User: What surface does this 66-residue minibinder cover on its target, an SCP-2 sterol transfer family protein from Actinomycetes?

Target: MTAIDDFFADLERRGHEPMLRRLSATVRWDILDGDRTEHRLVRIDHGDLRVAVSDEPADCVIIAERAVCDDVVSGRTSALAALLRGAAAIDGDFELMVLAQRLFPRTSGGSAGRAVAAAGGPPS

Starting binder: MSETERKIVRILRENEEFPGDQADEVEAVLKAGADPEIVRKVVEALKAAVEFFKGVARELNGEEPN

Modelled complex:
Amino acid sequence: MTAIDDFFADLERRGHEPMLRRLSATVRWDILDGDRTEHRLVRIDHGDLRVAVSDEPADCVIIAERAVCDDVVSGRTSALAALLRGAAAIDGDFELMVLAQRLFPRTSGGSAGRAVAAAGGPPS
Amino acid sequence: MSETERKIVRILRENEEFPGDQADEVEAVLKAGADPEIVRKVVEALKAAVEFFKGVARELNGEEPN
């Protein structure tokens, strides 16, 4: 089970994001891995979250190498920073990419999450 | 950094819905150089996202009993 698989499974278990309650849209991740591309579609419906393995068209498509996606879902880099340095690309609605960052660890904004990461992850 | 790039960093620092360390990471990337077209799309996306989140936050606060 990869960090990417864990992230999307956790998203589906979470099922809802209140800060996205006014949003109905699709965001697809295209994860490049050598000659293969994995597709993960996140459907947001008034904040309700569903995840699928699907290459159907989406309102926003985020494209990056597996290593970059690993860094993003692990919170080591933001998707926005990856986009600006050219490590990721967006096809479609850039606003949706920014809004979808709410779903990733770094975009939660919680001081507790950042403090734990800064402390090197001591047991608690 | 350009004025637009400074605005990106300011938006990220001044708005709670964005993580504080994202602003520092983004600032470092912008100082190293970024595609002006992507920078323009990002600043517009951030401005729109801030307004979106402000609208949701007001709605959620109005729905809570306080």

Model: It covers a hydrophobic patch formed by the target's helical L80, A81, L83, L84, F94, V98 and L99, bordered by loops at P18 to L23 and R76 to S78 and by several arginines. Binder helices 2 and 3 supply most of the contacts. All structures and binding outcomes here are computed, not measured.

User: Taking that binder as the baseline, what does P19→D + V26→L + E63→D do?

Model: Binder P19 rests on target R106, V26 sits against target L80, A81 and L84, and E63 has no steady partner. Predicted binding is reduced. L26 keeps those neighbours and D19 hydrogen-bonds to target T107, but binder L12 loses target L80, perhaps displaced by the larger leucine.

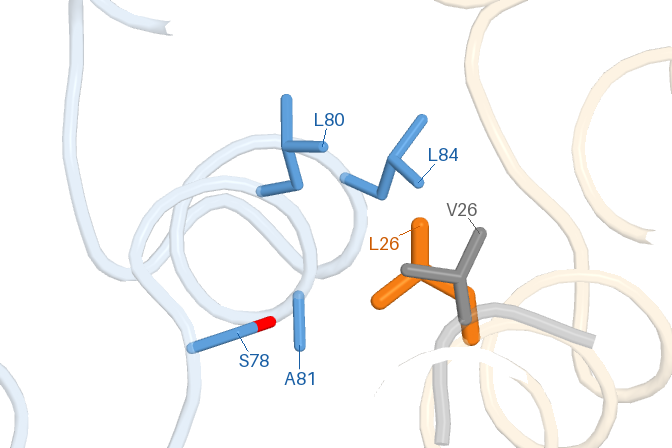
V26→L beside target L80, A81 and L84, with the old side chain gray, the new one orange and target residues blue. Dashes in these pictures mark polar contacts in a single prediction; a bond that most other predictions lack is treated as absent in the text.

User: What about A28→E?

Model: Binder A28, in helix 2, makes no lasting target contact. Predicted binding is essentially unchanged. The glutamate finds no partner either, which probably explains why its charge is tolerated.

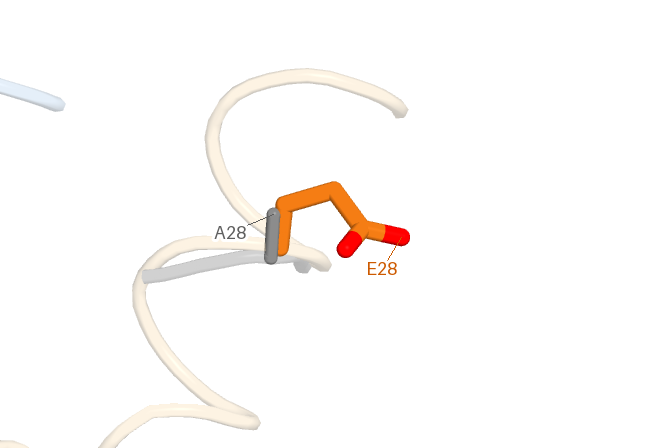
A28→E, with no target residue close enough to draw.

User: And Q22→P?

Model: Binder Q22 hydrogen-bonds to target S78 and Q101 and lies against L80. Predicted binding is improved, making this the baseline. P22 only grazes target S78, but binder D21 now hydrogen-bonds to S78 and the A79 backbone. Proline may steady the start of helix 2, positioning its neighbour.

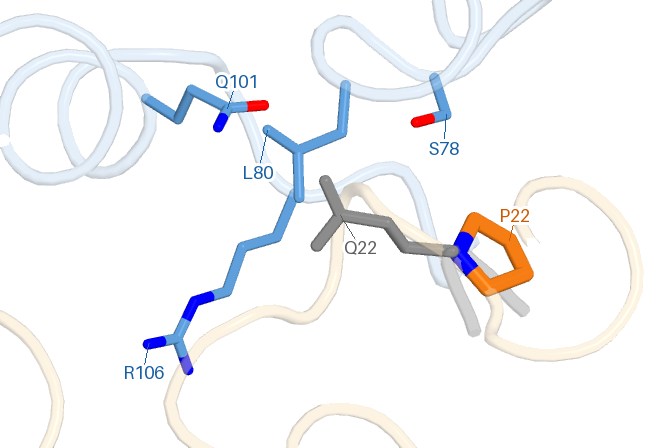
Q22→P near target S78, L80 and Q101.

User: How does F18→A + A48→S + A57→G fare?

Model: Binder F18 leans on target V98, A48 meets target E95, and A57 brushes target M19. The variant has reduced predicted binding. S48 and G57 keep similar contacts, while A18 has none. Losing the ring could be responsible, as could glycine loosening helix 3.

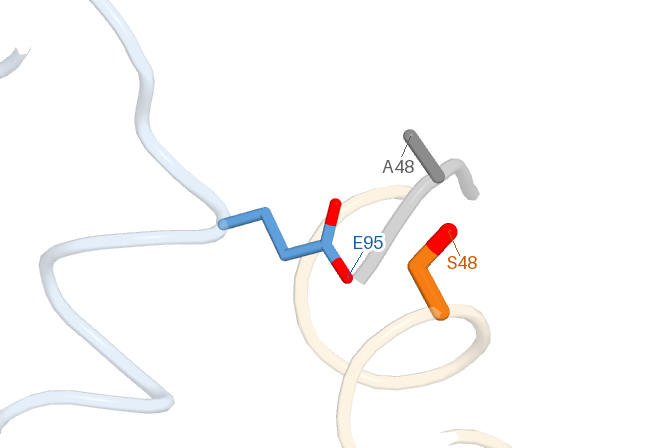
A48→S next to target E95.

User: What happens with F53→E?

Model: Binder F53 nestles among target M19, L99 and R102. Predicted binding is reduced. E53 keeps these neighbours and forms a salt bridge with R102, which probably cannot repay the cost of putting a charge beside methionine and leucine.

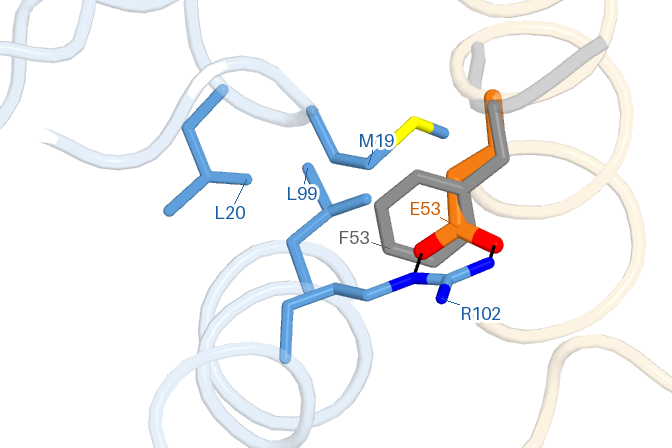
F53→E among target M19, L99 and R102.

User: And E25→L + G33→A + F52→S?

Model: Binder E25 hydrogen-bonds to target T77 and the S78 backbone, G33 skims target L84, and F52 lies among target L20, R22, L23 and L99. Predicted binding is sharply reduced, and no reliable bound arrangement emerges. Removing a polar anchor and a large hydrophobic one together may be too much.

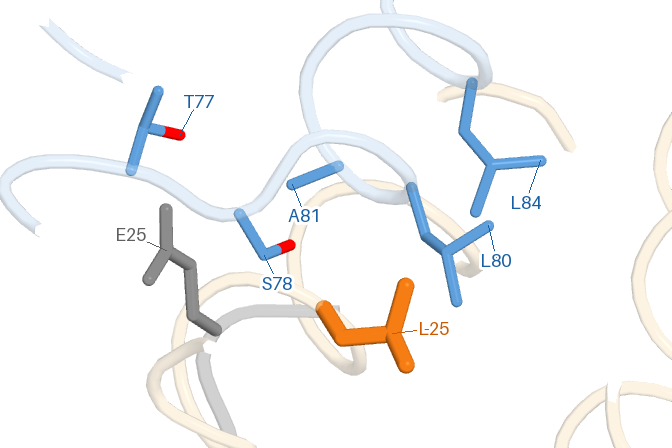
E25→L near target T77, S78 and A81.

User: What does E25→K do alone?

Model: It replaces the binder glutamate that holds target T77 and S78 and touches A81. Predicted binding is greatly reduced. K25 has no steady contact, and binder D21 loses target S78 and A79. Lysine cannot accept hydrogen bonds as a carboxylate does, and nearby target arginines may repel it.

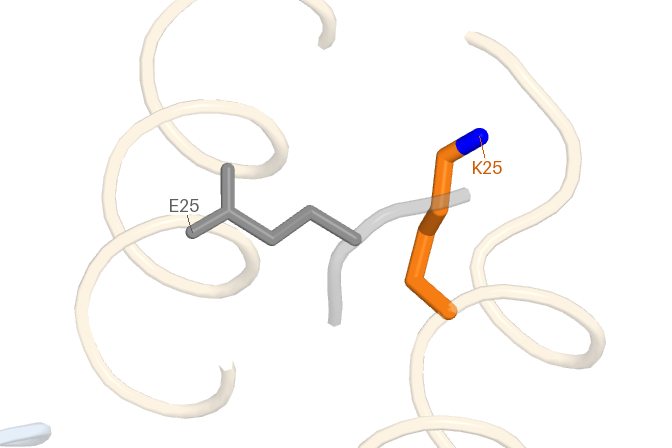
E25→K, with the old binder laid onto the new pose and no target residue close enough to draw.

User: How about T4→A + D21→P + F53→Y?

Model: Binder T4 has no steady partner, D21 hydrogen-bonds to target S78, Q101 and the A79 and L80 backbone, and F53 meets target M19, L99 and R102. Here predicted binding is strongly reduced. P21 still touches S78 and L80 but makes no hydrogen bonds, while Y53 gives up R102 and bonds to the L99 backbone. Either the lost bonds or the added hydroxyl could be costly.

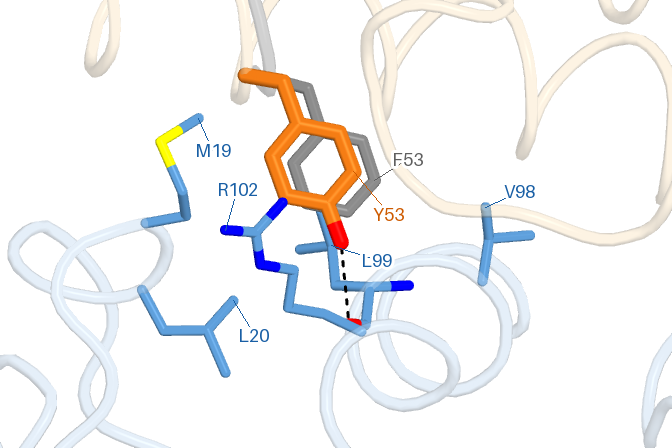
F53→Y beside target M19, L99 and R102.

User: And E17→P + P19→F + F53→L?

Model: The backbone of binder E17 bonds to target R102, P19 hardly reaches target R106, and F53 occupies the target's M19, L99 and R102 site. Predicted binding is improved, so all three changes enter the baseline. F19 covers target V98, the backbones of both P17 and F18 bond to R102, and L53 keeps the old neighbours. A better-seated loop may outweigh binder D21 losing target S78 and A79, though no single change can be credited.

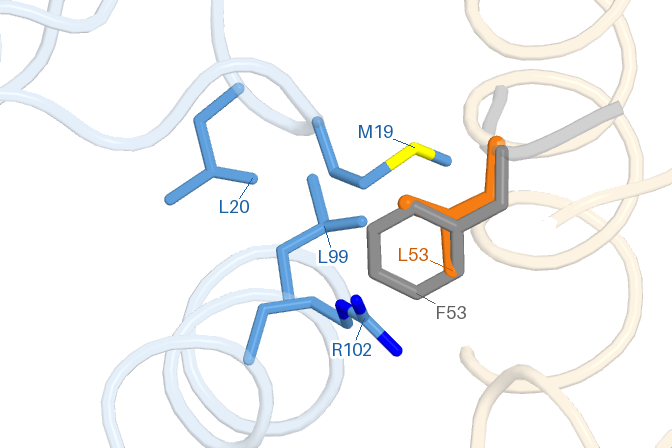
F53→L among target M19, L99 and R102.

User: What follows from V42→G?

Model: Binder V42, in helix 3, presses on target F94. The change leaves predicted binding reduced. Glycine scarcely reaches F94, the binder shifts, and its V29 loses target A81. The valine likely both fills space and supports the helix.

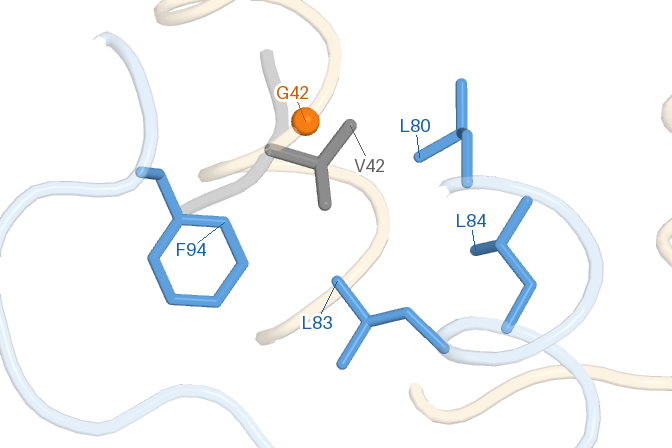
V42→G near target L80, L84 and F94.

User: What about L12→P + F18→V + N66→S?

Model: Binder L12 touches target L80, F18 lies on target M19 while its backbone bonds to R102, and N66 has no steady partner. Predicted binding is heavily reduced. None of the replacements holds a contact, the binder moves, and its F19 leaves target V98. Proline may disrupt helix 1, and valine may unseat the loop.

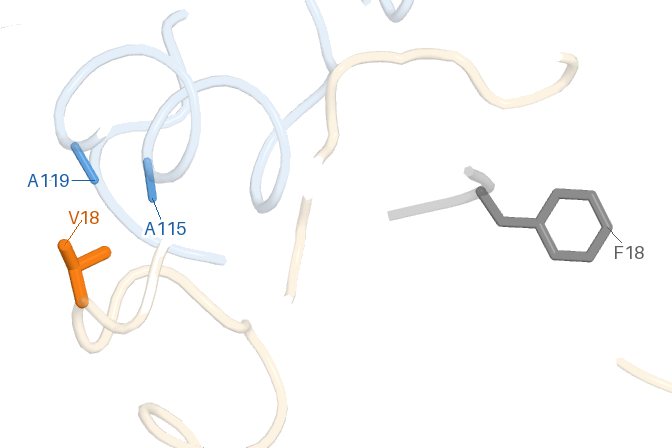
F18→V near target A115 and A119, with the old binder laid onto the new pose.

User: And I38→Y + E59→Q + L60→W?

Model: Binder I38 sits on target L83 and F94, E59 forms a salt bridge with target R22, and L60 rests on target P18 and R21. Predicted binding is much reduced, with no dependable pose. Bulky rings may crowd both ends of helix 3, and glutamine removes a matching charge, but these effects cannot be separated.

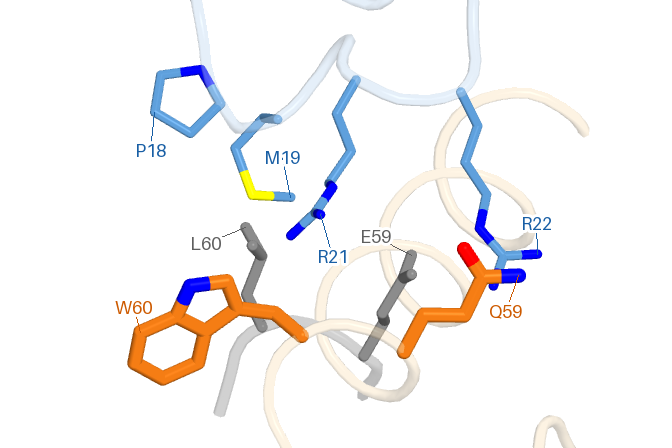
L60→W + E59→Q near target P18, R21 and R22, with the variant laid onto the baseline's pose.

User: What does F18→Y do?

Model: Binder F18 contacts target M19 and, through its backbone, R102. Predicted binding stays about level. Tyrosine preserves both interactions, suggesting room for a hydroxyl. The baseline keeps phenylalanine.

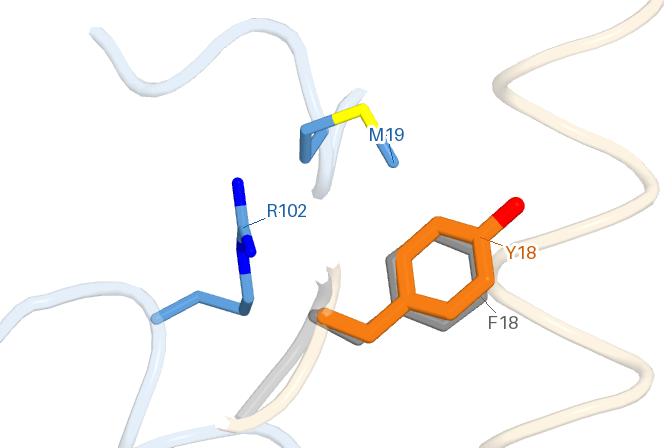
F18→Y beside target M19 and R102.

User: How does E25→N + F52→V + E59→Q fare?

Model: Binder E25 holds target T77 and S78, F52 spans target L20, R22, L23 and L99, and E59 pairs with R22. The result is reduced predicted binding. N25 loses its partners, V52 retains only L99, and Q59 just brushes target R21 and R22. Lost reach and lost charge probably both contribute.

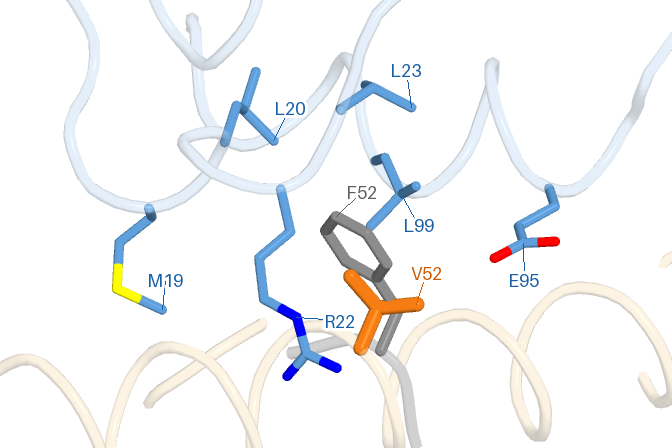
F52→V near target L20, R22, L23 and L99.

User: And V56→T?

Model: Binder V56 lies against target M19, R21 and R22. Predicted binding is roughly unchanged, so valine stays. The similarly shaped T56 hydrogen-bonds to R22, as does the binder's F52 backbone, but binder E59 loses its salt bridge there. The gains and losses seem to cancel.

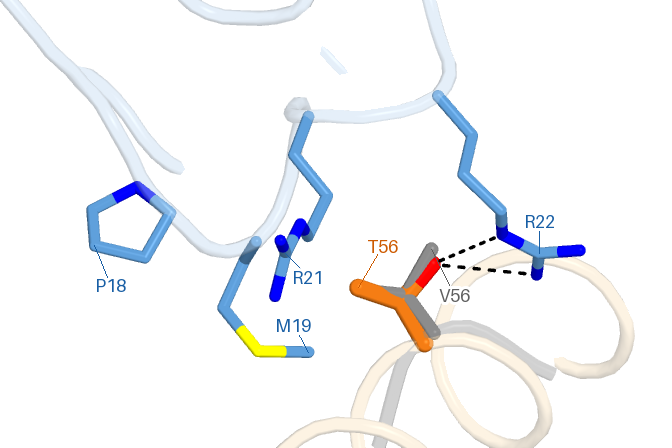
V56→T beside target M19, R21 and R22.

User: What about P17→E + F19→N + F52→L?

Model: Binder P17 bonds through its backbone to target R102, F19 covers target V98, and F52 reaches target L20, R22, L23 and L99. Predicted binding is reduced. The pose shifts, E17 and N19 only skim R102, and L52 keeps just L99. Binder D21 regains target S78 and A79, apparently too little to replace the loop's grip and two aromatic rings.

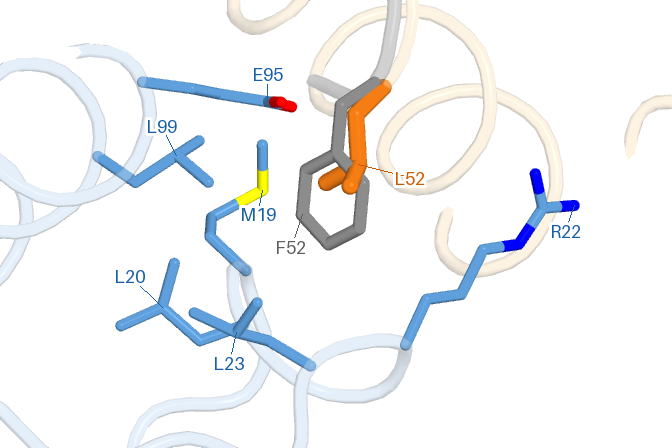
F52→L near target L20, R22, L23 and L99.

User: And E5→A + P22→Q + L53→F?

Model: Binder E5 has no steady partner, P22 grazes target S78, and L53 meets target M19, L99 and R102. Predicted binding is about the same, and the baseline stands. In a shifted pose, Q22 bonds to S78, binder E25 pairs with target R106, and F53 keeps the leucine's neighbours. Neither P22 nor L53 appears indispensable here, though effects may offset each other.

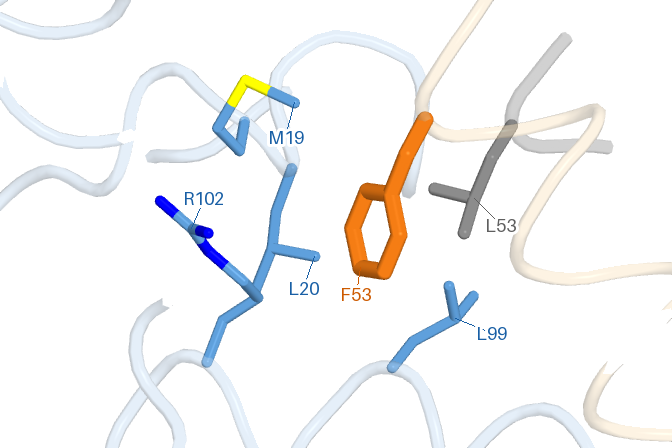
L53→F among target M19, L99 and R102.

User: What comes of F18→D + V26→F + F52→Y?

Model: Binder F18 touches target M19 and R102, V26 meets target L80 and A81, and F52 lies among target L20, R22, L23 and L99. Predicted binding is markedly reduced. Yet D18 forms a salt bridge with R102, F26 adds target L84, and Y52 bonds to the target backbone from M19 to R22. These gains do not explain the outcome; crowding or the lost packing on M19 and L23 might.

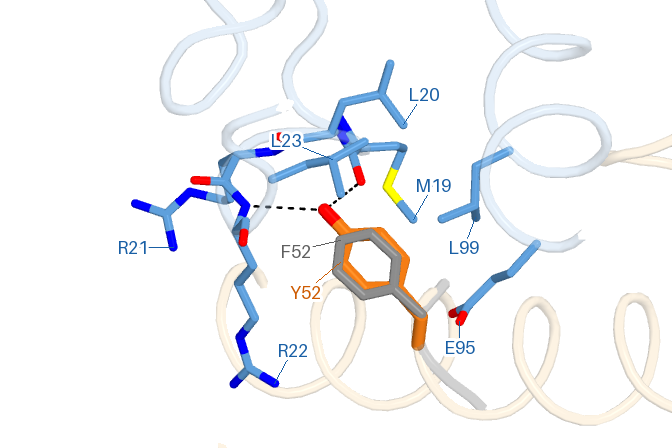
F52→Y beside target M19 to L23 and L99.

User: And I38→A + A45→G + E59→L?

Model: Binder I38 contacts target L83 and F94, A45 also rests on F94, and E59 pairs with target R22. Predicted binding is steeply reduced. A38 and G45 both lose F94, and L59 touches R22 without a salt bridge. Uncovering the target's ring is a plausible cause, alongside the lost charge.

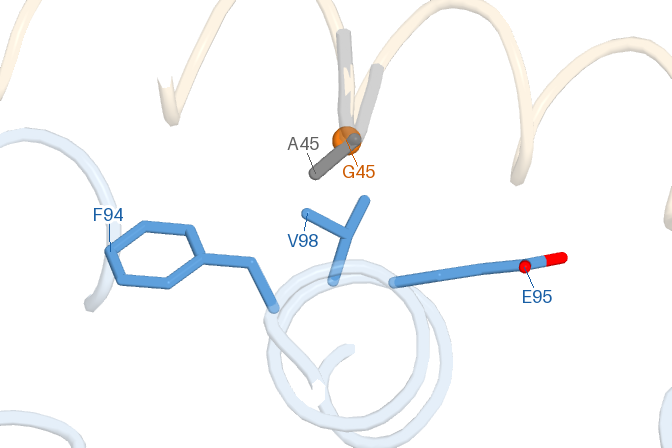
A45→G near target F94, E95 and V98.

User: Which design comes out best, and what does this target want?

Model: The best carries E17→P + P19→F + Q22→P + F53→L, with improved predicted binding over the start and a confidently modelled interface.

Its sequence: MSETERKIVRILRENEPFFGDPADEVEAVLKAGADPEIVRKVVEALKAAVEFLKGVARELNGEEPN

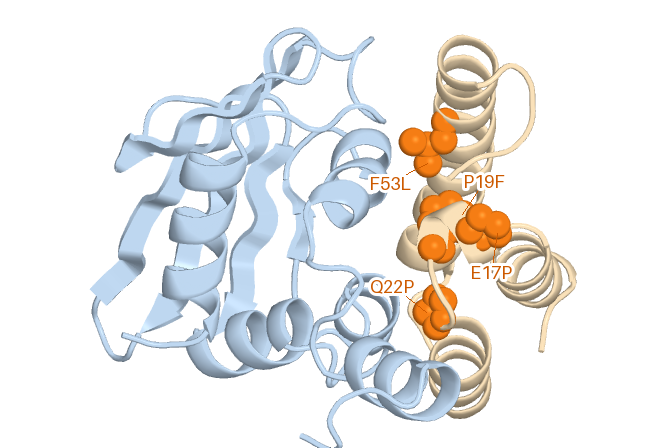
The whole final complex, with the target pale blue, the binder pale orange and side chains that differ from the start as orange spheres.

The predictions favor close-fitting hydrophobic cover: binder L12, V26, V29 and L30 over target L80, A81 and L84, and binder I38, V42 and A45 around target F94. They favor phenylalanine at binder 52, leucine or phenylalanine at 53, and aromatic rings at 18 and 19, in a loop whose backbone holds target R102. At the edges, they favor binder E25 against target T77 and S78, valine or threonine at 56, and probably E59 facing target R22.

They disfavor lysine at binder 25, glycine at 42 and glutamate at 53. Shrinking 52 or enlarging 26, 38 or 60 also looks unfavorable, though that evidence comes only from combined changes. An added hydrogen bond or salt bridge is a poor reason to give up hydrophobic fit.